Side-chain requirements of a nanobody directed against ribosomal protein bS20

A surface that mixes charged and nonpolar side chains poses two chemical problems at once. A binder must shield the nonpolar groups from water, yet any charge it buries along the way needs a new polar partner. The largely helical site considered here, on the bacterial small ribosomal subunit protein bS20, is such a surface. All structures and binding effects described below come from computational prediction, and none is an experimental observation.

The target sequence is: MPNTKSAKKRARQAEKRRIRNRSIRSYTKTMVKKVIKGVDEGIPREELEARIRDAVKAIDKAVSKGVYHRNEGARRKSRLMAYVNKHYKPGEEAA

The binder is a 113-residue nanobody, which starts as: QVQLVESGGGLVQPGRSLRLSCAASGYTIGGRNSAWYRQAPGKQRELVASIFSGGFTLYADSVKGRFTISRDNGKNTVYLQMNSLKPEDTAVYYCNVDLNEYWGQGTQVTVSS

Residues are numbered sequentially along each chain rather than by an antibody scheme. Mutations always belong to the binder, whose three variable loops are CDR1, CDR2 and CDR3. Each mutant is made from, and compared with, the best design so far, called the incumbent. The first incumbent is the starting nanobody, which has no reliably modelled position on the target.

1. The combination of F56I in CDR2 with L99E and E101L in CDR3 is computed to be unfavorable. It trades an aromatic ring for a branched aliphatic group and moves a negative charge along CDR3. Neither design docks convincingly, so no contact can explain the difference, and the starting sequence stays.

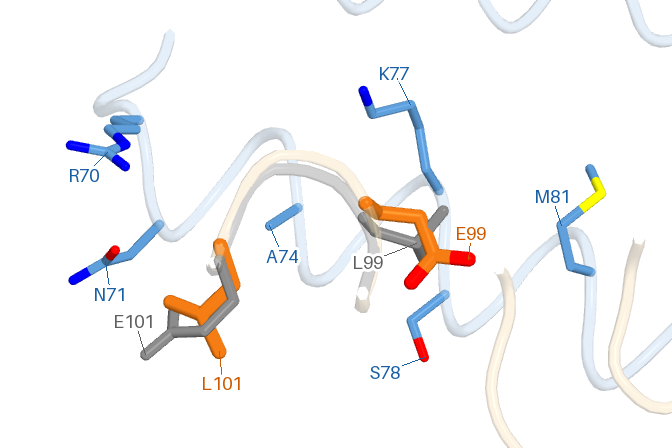
L99E and E101L in an overlay near target R70, K77 and M81, with old side chains gray, new ones orange and target residues blue. In every panel, a dashed line is a polar contact in that particular model; the discussion ignores those that don't recur across predictions.

2. With N100W in CDR3, predicted affinity falls. A large indole replaces a small polar amide and offers much more surface to bury, but the nanobody still finds no defined position. The mutation is discarded.

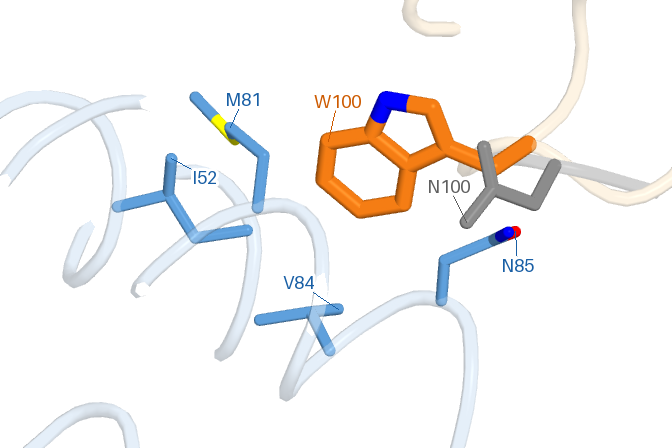
N100W in an overlay with target I52, M81, V84 and N85.

3. D98I, also in CDR3, is computed to be unfavorable. Isoleucine removes a negative charge, which could matter against a protein rich in lysine and arginine, although no dependable model of the complex supports that inference. The aspartate is retained.

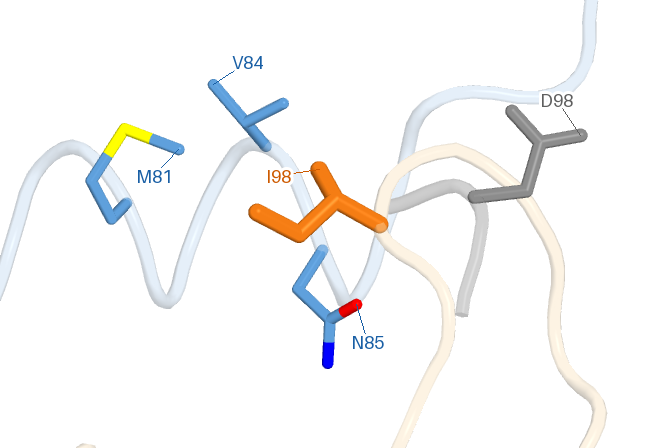
D98I in an overlay with target M81, V84 and N85.

4. Under F52A in CDR2, predicted affinity falls. The aromatic side chain shrinks to a methyl group, leaving less nonpolar surface to offer the target. Placement remains uncertain, so the loss cannot be traced to a contact, and the phenylalanine stays.

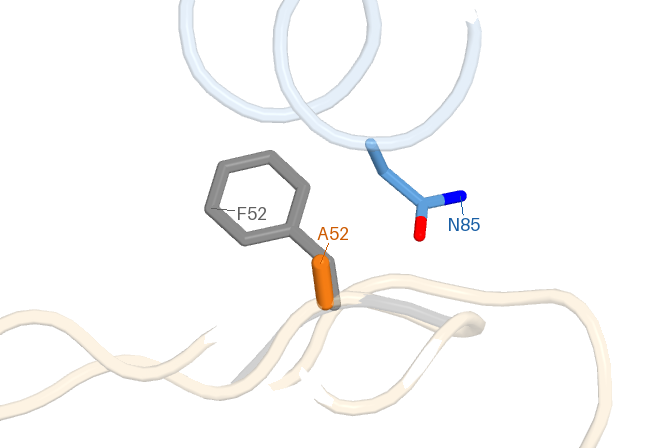
F52A in an overlay with target N85.

5. S53Y, at the next CDR2 position, is computed to be unfavorable. Tyrosine keeps a hydroxyl but carries it on a much bulkier side chain. No trustworthy binding mode emerges to explain the result, and the starting design remains the incumbent.

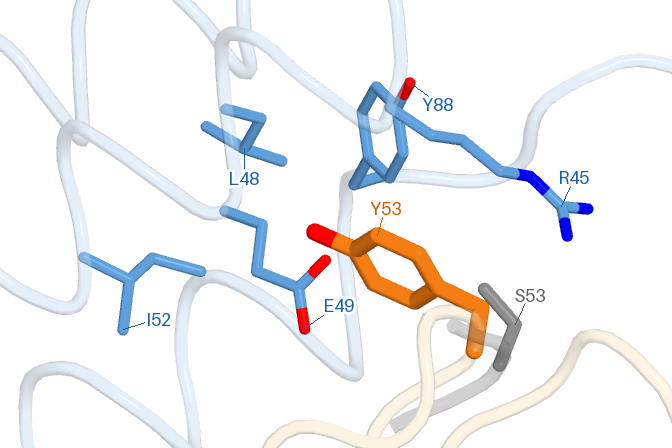
S53Y in an overlay with target R45, E49, I52 and Y88.

6. With L99Y in CDR3, predicted affinity rises sharply. The nanobody now takes up a well-defined position, with the new ring resting against target L48, V84 and Y88. Tyrosine plausibly suits this patch because its broad face covers nonpolar side chains while its hydroxyl tolerates polar surroundings. The gain belongs to this mutation alone, and the mutant becomes the incumbent.

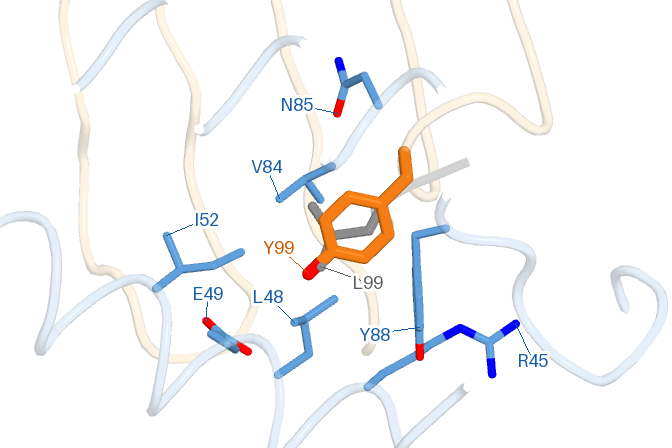
L99Y among target L48, E49, I52, V84 and Y88.

7. E101W in CDR3 leaves predicted affinity essentially unchanged. Like the glutamate, the tryptophan lies against target P90, and it adds a hydrogen bond to that residue's backbone. Binder framework residue Y37 gains contact with target N85, while binder D98 loses contact with target P90. These changes may offset one another, and the mutation is not adopted.

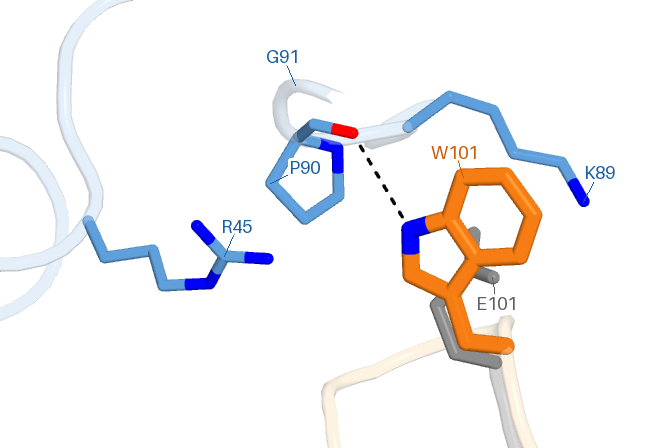
E101W beside target R45, K89, P90 and G91.

8. F52H and G54A in CDR2, together with N100D in CDR3, are computed to be strongly unfavorable. In the incumbent, binder F52 lies against target E49 and I52, the backbone of binder G54 hydrogen-bonds to target E49, and binder N100 hydrogen-bonds to the backbone of target N85. The mutant has no reliable placement. A more polar ring, a less flexible backbone or a carboxylate in place of an amide could each be responsible, and all are discarded.

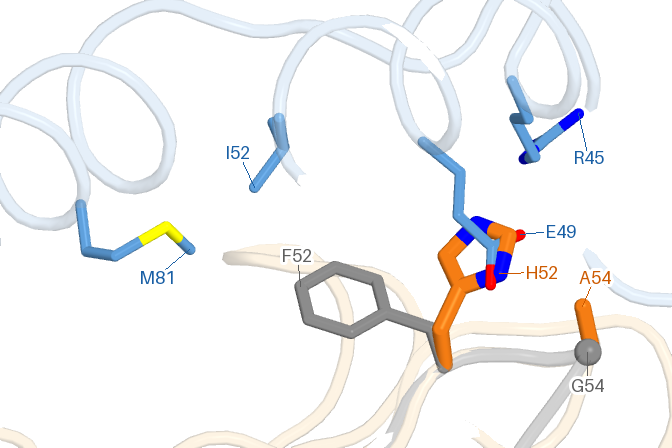
F52H and G54A in an overlay with target R45, E49, I52 and M81.

9. When Y27V in CDR1 accompanies F52I in CDR2, predicted affinity falls steeply. Position 27 makes no persistent contact in either form. The new isoleucine meets target I52 and M81 but lacks the phenylalanine's contact with target E49, and the nanobody shifts. Binder Y99 gains a hydrogen bond to target E49 but leaves target L48, while binder R32 loses target R45 and binder G54 loses its hydrogen bond. A branched side chain may be a poor substitute for a flat ring, though Y27V could also contribute. The incumbent stands.

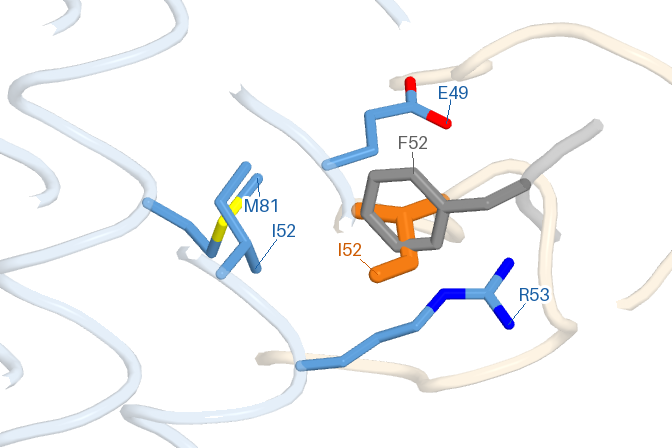
F52I facing target E49, I52, R53 and M81.

10. G26A in CDR1, F52Y in CDR2 and N100F in CDR3 are jointly computed to be highly unfavorable. The complex is no longer well defined. Binder G26 has no lasting target contact in the incumbent, so suspicion falls on the hydroxyl added near target I52 and on the loss of the amide that bonds to the backbone of target N85. Their effects cannot be separated, and none is kept.

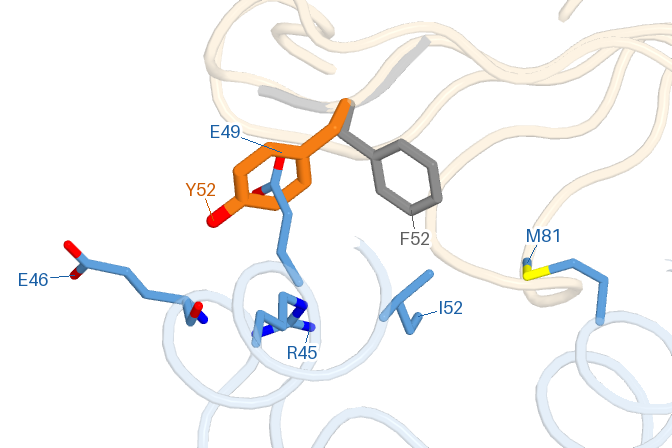
F52Y in an overlay with target R45, E49, I52 and M81.

11. With Y27L in CDR1 and Y102L in CDR3, predicted affinity falls markedly. Neither position touches the target consistently, before or after. Even so, the nanobody shifts, breaking the contacts of binder R32 with target R45, binder G54 with target E49, and binder D98 with target P90. One or both tyrosines may support the loops from outside the interface, and both are retained.

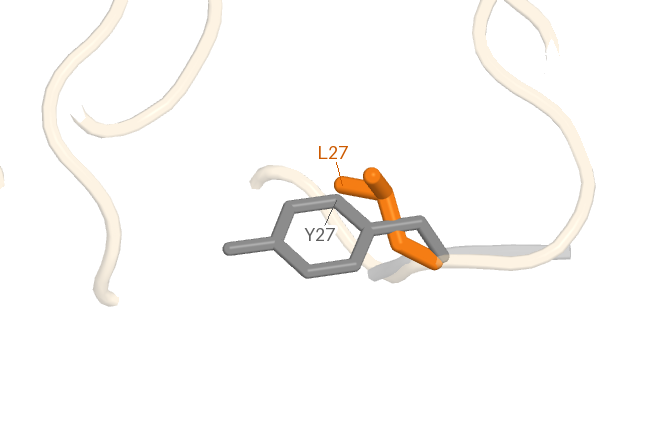
Y27L in an overlay, with no target residue near enough to be drawn.

12. R32W in CDR1 is computed to be strongly unfavorable. The binder's arginine lies against target R45, placing like charges close together, and tryptophan keeps the contact while removing that apparent repulsion. The contacts therefore do not explain the loss. A long, flexible, positive side chain may suit this position better than a rigid ring, and the incumbent is unchanged.

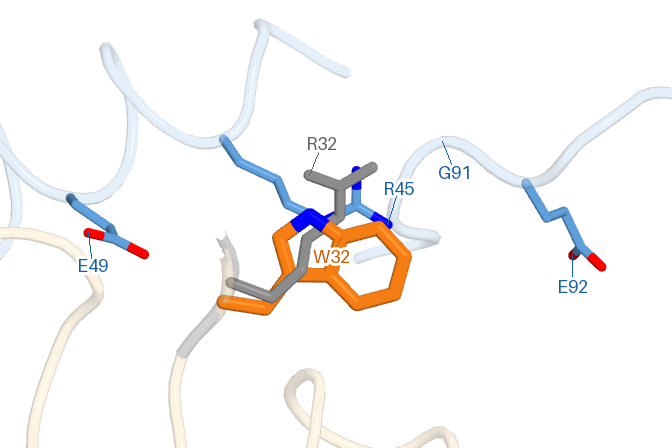
R32W near target R45, E49, G91 and E92.

13. For G26L in CDR1 paired with D98N in CDR3, predicted affinity falls sharply. Binder D98 forms a salt bridge with target R45 and touches target P90, whereas the similarly sized but neutral asparagine holds neither. The nanobody shifts, and binder G54 and Y99 part from target E49 and L48, respectively. The missing charge is a likely cause, but leucine could also distort CDR1 without touching the target. Both mutations are rejected.

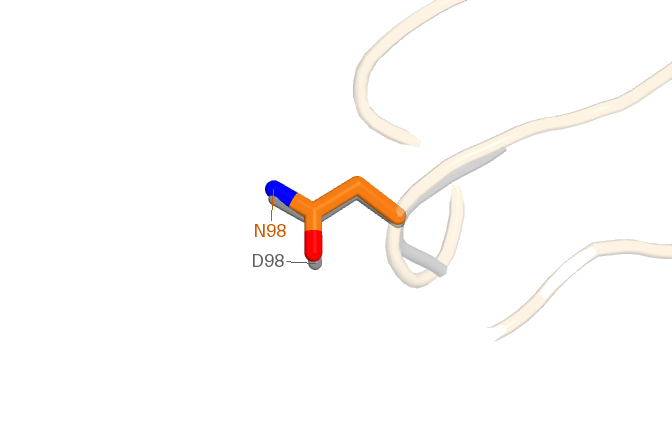
D98N in an overlay, with no target residue near enough to be drawn.

14. R32K in CDR1, F56W in CDR2 and E101W in CDR3 are together computed to be favorable. The lysine stays against target R45 and forms a salt bridge with target E93. Binder W56 keeps the phenylalanine's contact with target R53 and exchanges target V56 for I52. Binder W101 spreads from target P90 to K89 and E92 and hydrogen-bonds to the P90 backbone. Elsewhere, binder Y37 reaches target N85 and binder Y99 trades target L48 for a hydrogen bond to E49, while the G54 hydrogen bond and the contact of binder D98 with target P90 disappear. Because E101W alone is neutral, the gain probably requires at least one of its companions. All three enter the new incumbent.

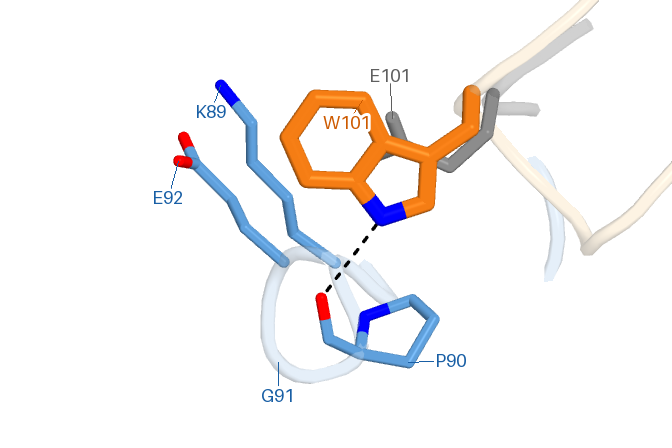
E101W along target K89, P90, G91 and E92.

15. With F52H in CDR2 and N100G in CDR3, predicted affinity falls steeply. Binder F52 now spans target E49, I52 and M81, but histidine retains only M81. Binder N100 brushes target N85, K86 and Y88, whereas glycine grazes target R70 in a different binding orientation. A polar ring may cover the nonpolar patch poorly, and glycine may loosen CDR3. Neither mutation is carried forward.

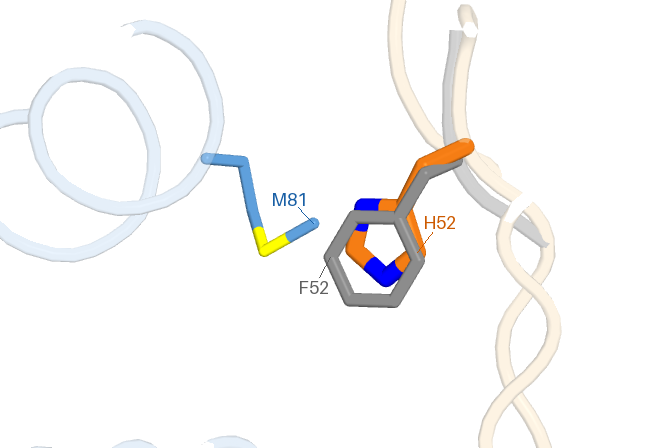
F52H in an overlay with target M81.

16. F52Y in CDR2, on its own, is computed to be highly unfavorable. The phenylalanine's contacts with target E49, I52 and M81 give way to a complex with no dependable geometry. Only a hydroxyl has been added, which suggests that the site lacks either room or a polar partner for it. A close fit around phenylalanine would also agree with the results for alanine, histidine and isoleucine. Binder F52 stays.

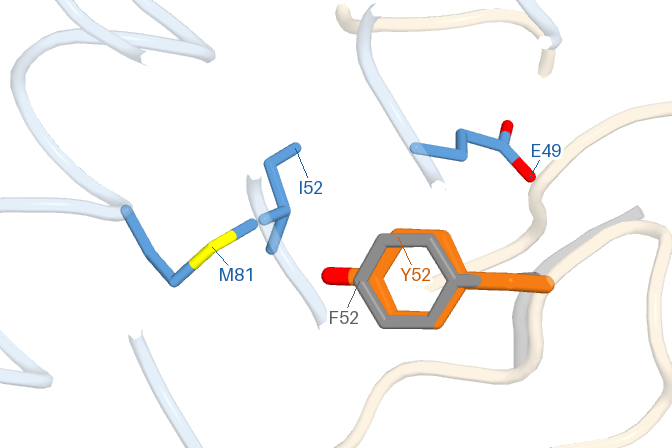
F52Y in an overlay with target E49, I52 and M81.

17. Under N33A in CDR1 and G54Q in CDR2, predicted affinity rises. Alanine, like the asparagine before it, only skims target E49. Glutamine extends the glycine's light contact with target E49 to E46, and binder N100 settles against target K89. A neutral amide is a reasonable neighbor for acidic residues, but these small changes do not clearly explain the gain or assign it to either mutation. Both join the incumbent.

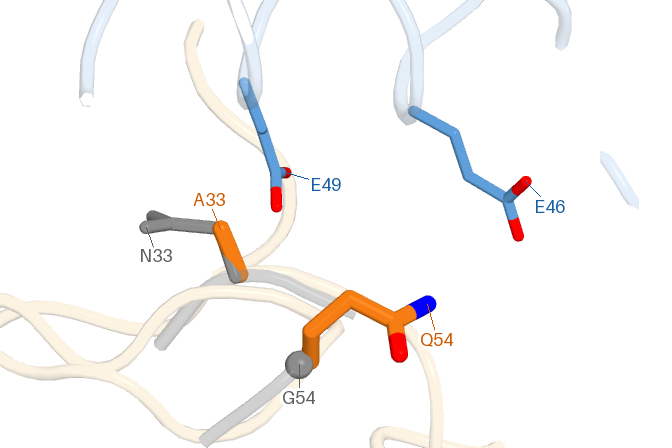
G54Q and N33A near target E46 and E49.

18. Y27F and A33W in CDR1, combined with L58I in CDR2, are computed to be strongly unfavorable. Position 27 loses its faint contact with target R45, and the bulky W33 makes only glancing contact with target E49, M81 and N85. Isoleucine keeps target M81 but loses the leucine's contact with V56. Binder Y37 and N100 gain hydrogen bonds to target N85 and the Y88 backbone, respectively. However, binder K32 leaves target R45, binder D61 loses its salt bridge with target K77, and the backbone of binder Y99 releases target N85. These dispersed losses suggest a disturbed fit, and the mutations are discarded.

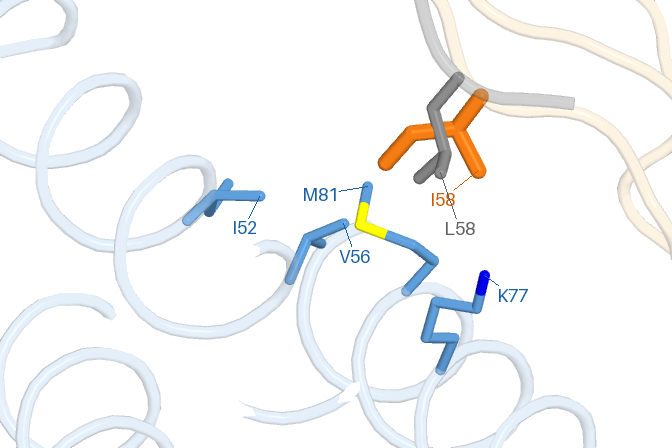
L58I beside target I52, V56, K77 and M81.

The best design overall is mutant 17, which carries R32K, N33A, G54Q, F56W, L99Y and E101W. Its interface is confidently modelled, and its predicted affinity is far above that of the start.

Its sequence is: QVQLVESGGGLVQPGRSLRLSCAASGYTIGGKASAWYRQAPGKQRELVASIFSQGWTLYADSVKGRFTISRDNGKNTVYLQMNSLKPEDTAVYYCNVDYNWYWGQGTQVTVSS

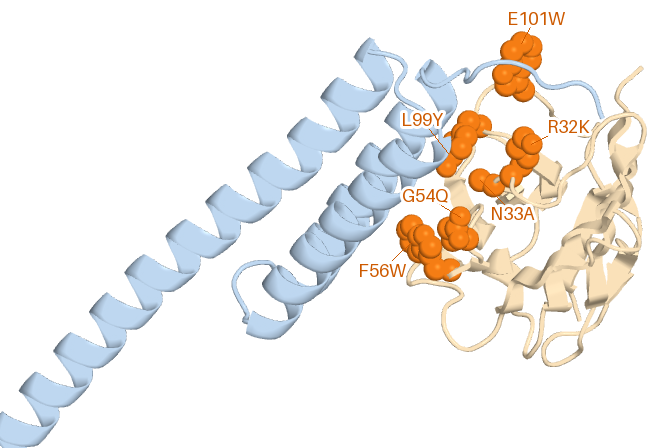
The final complex, with the target pale blue, the binder pale orange and the side chains that differ from the start shown as orange spheres.

The predictions favor aromatic cover for the target's nonpolar surface. The clearest preferences are tyrosine at binder position 99, which lies against target V84, Y88 and P90 and hydrogen-bonds to E49, and phenylalanine at 52, against target E49, I52 and M81. Binder W56, L58 and framework L47 extend this cover across target I52, R53, V56 and M81. Binder W101 lines the target loop from K89 to E92, although it brings no computed gain alone.

Around this core, the predictions favor matched polar groups. Binder D98 pairs with target R45, K32 with target E93, and framework D61 with target K77. Binder S53 hydrogen-bonds to target E49 and binder N96 to target N85, while binder N100 bonds to the target backbone at N85, K86 and Y88. Alanine at 33 and glutamine at 54 are favored as a pair.

The changes to avoid, by these predictions, are replacing binder F52, even with tyrosine, and placing tryptophan at 32. Removing the charge at 98, the amide at 100 or the tyrosines at 27 and 102 also looks costly, though that evidence comes from combined mutations or from designs without a reliable placement.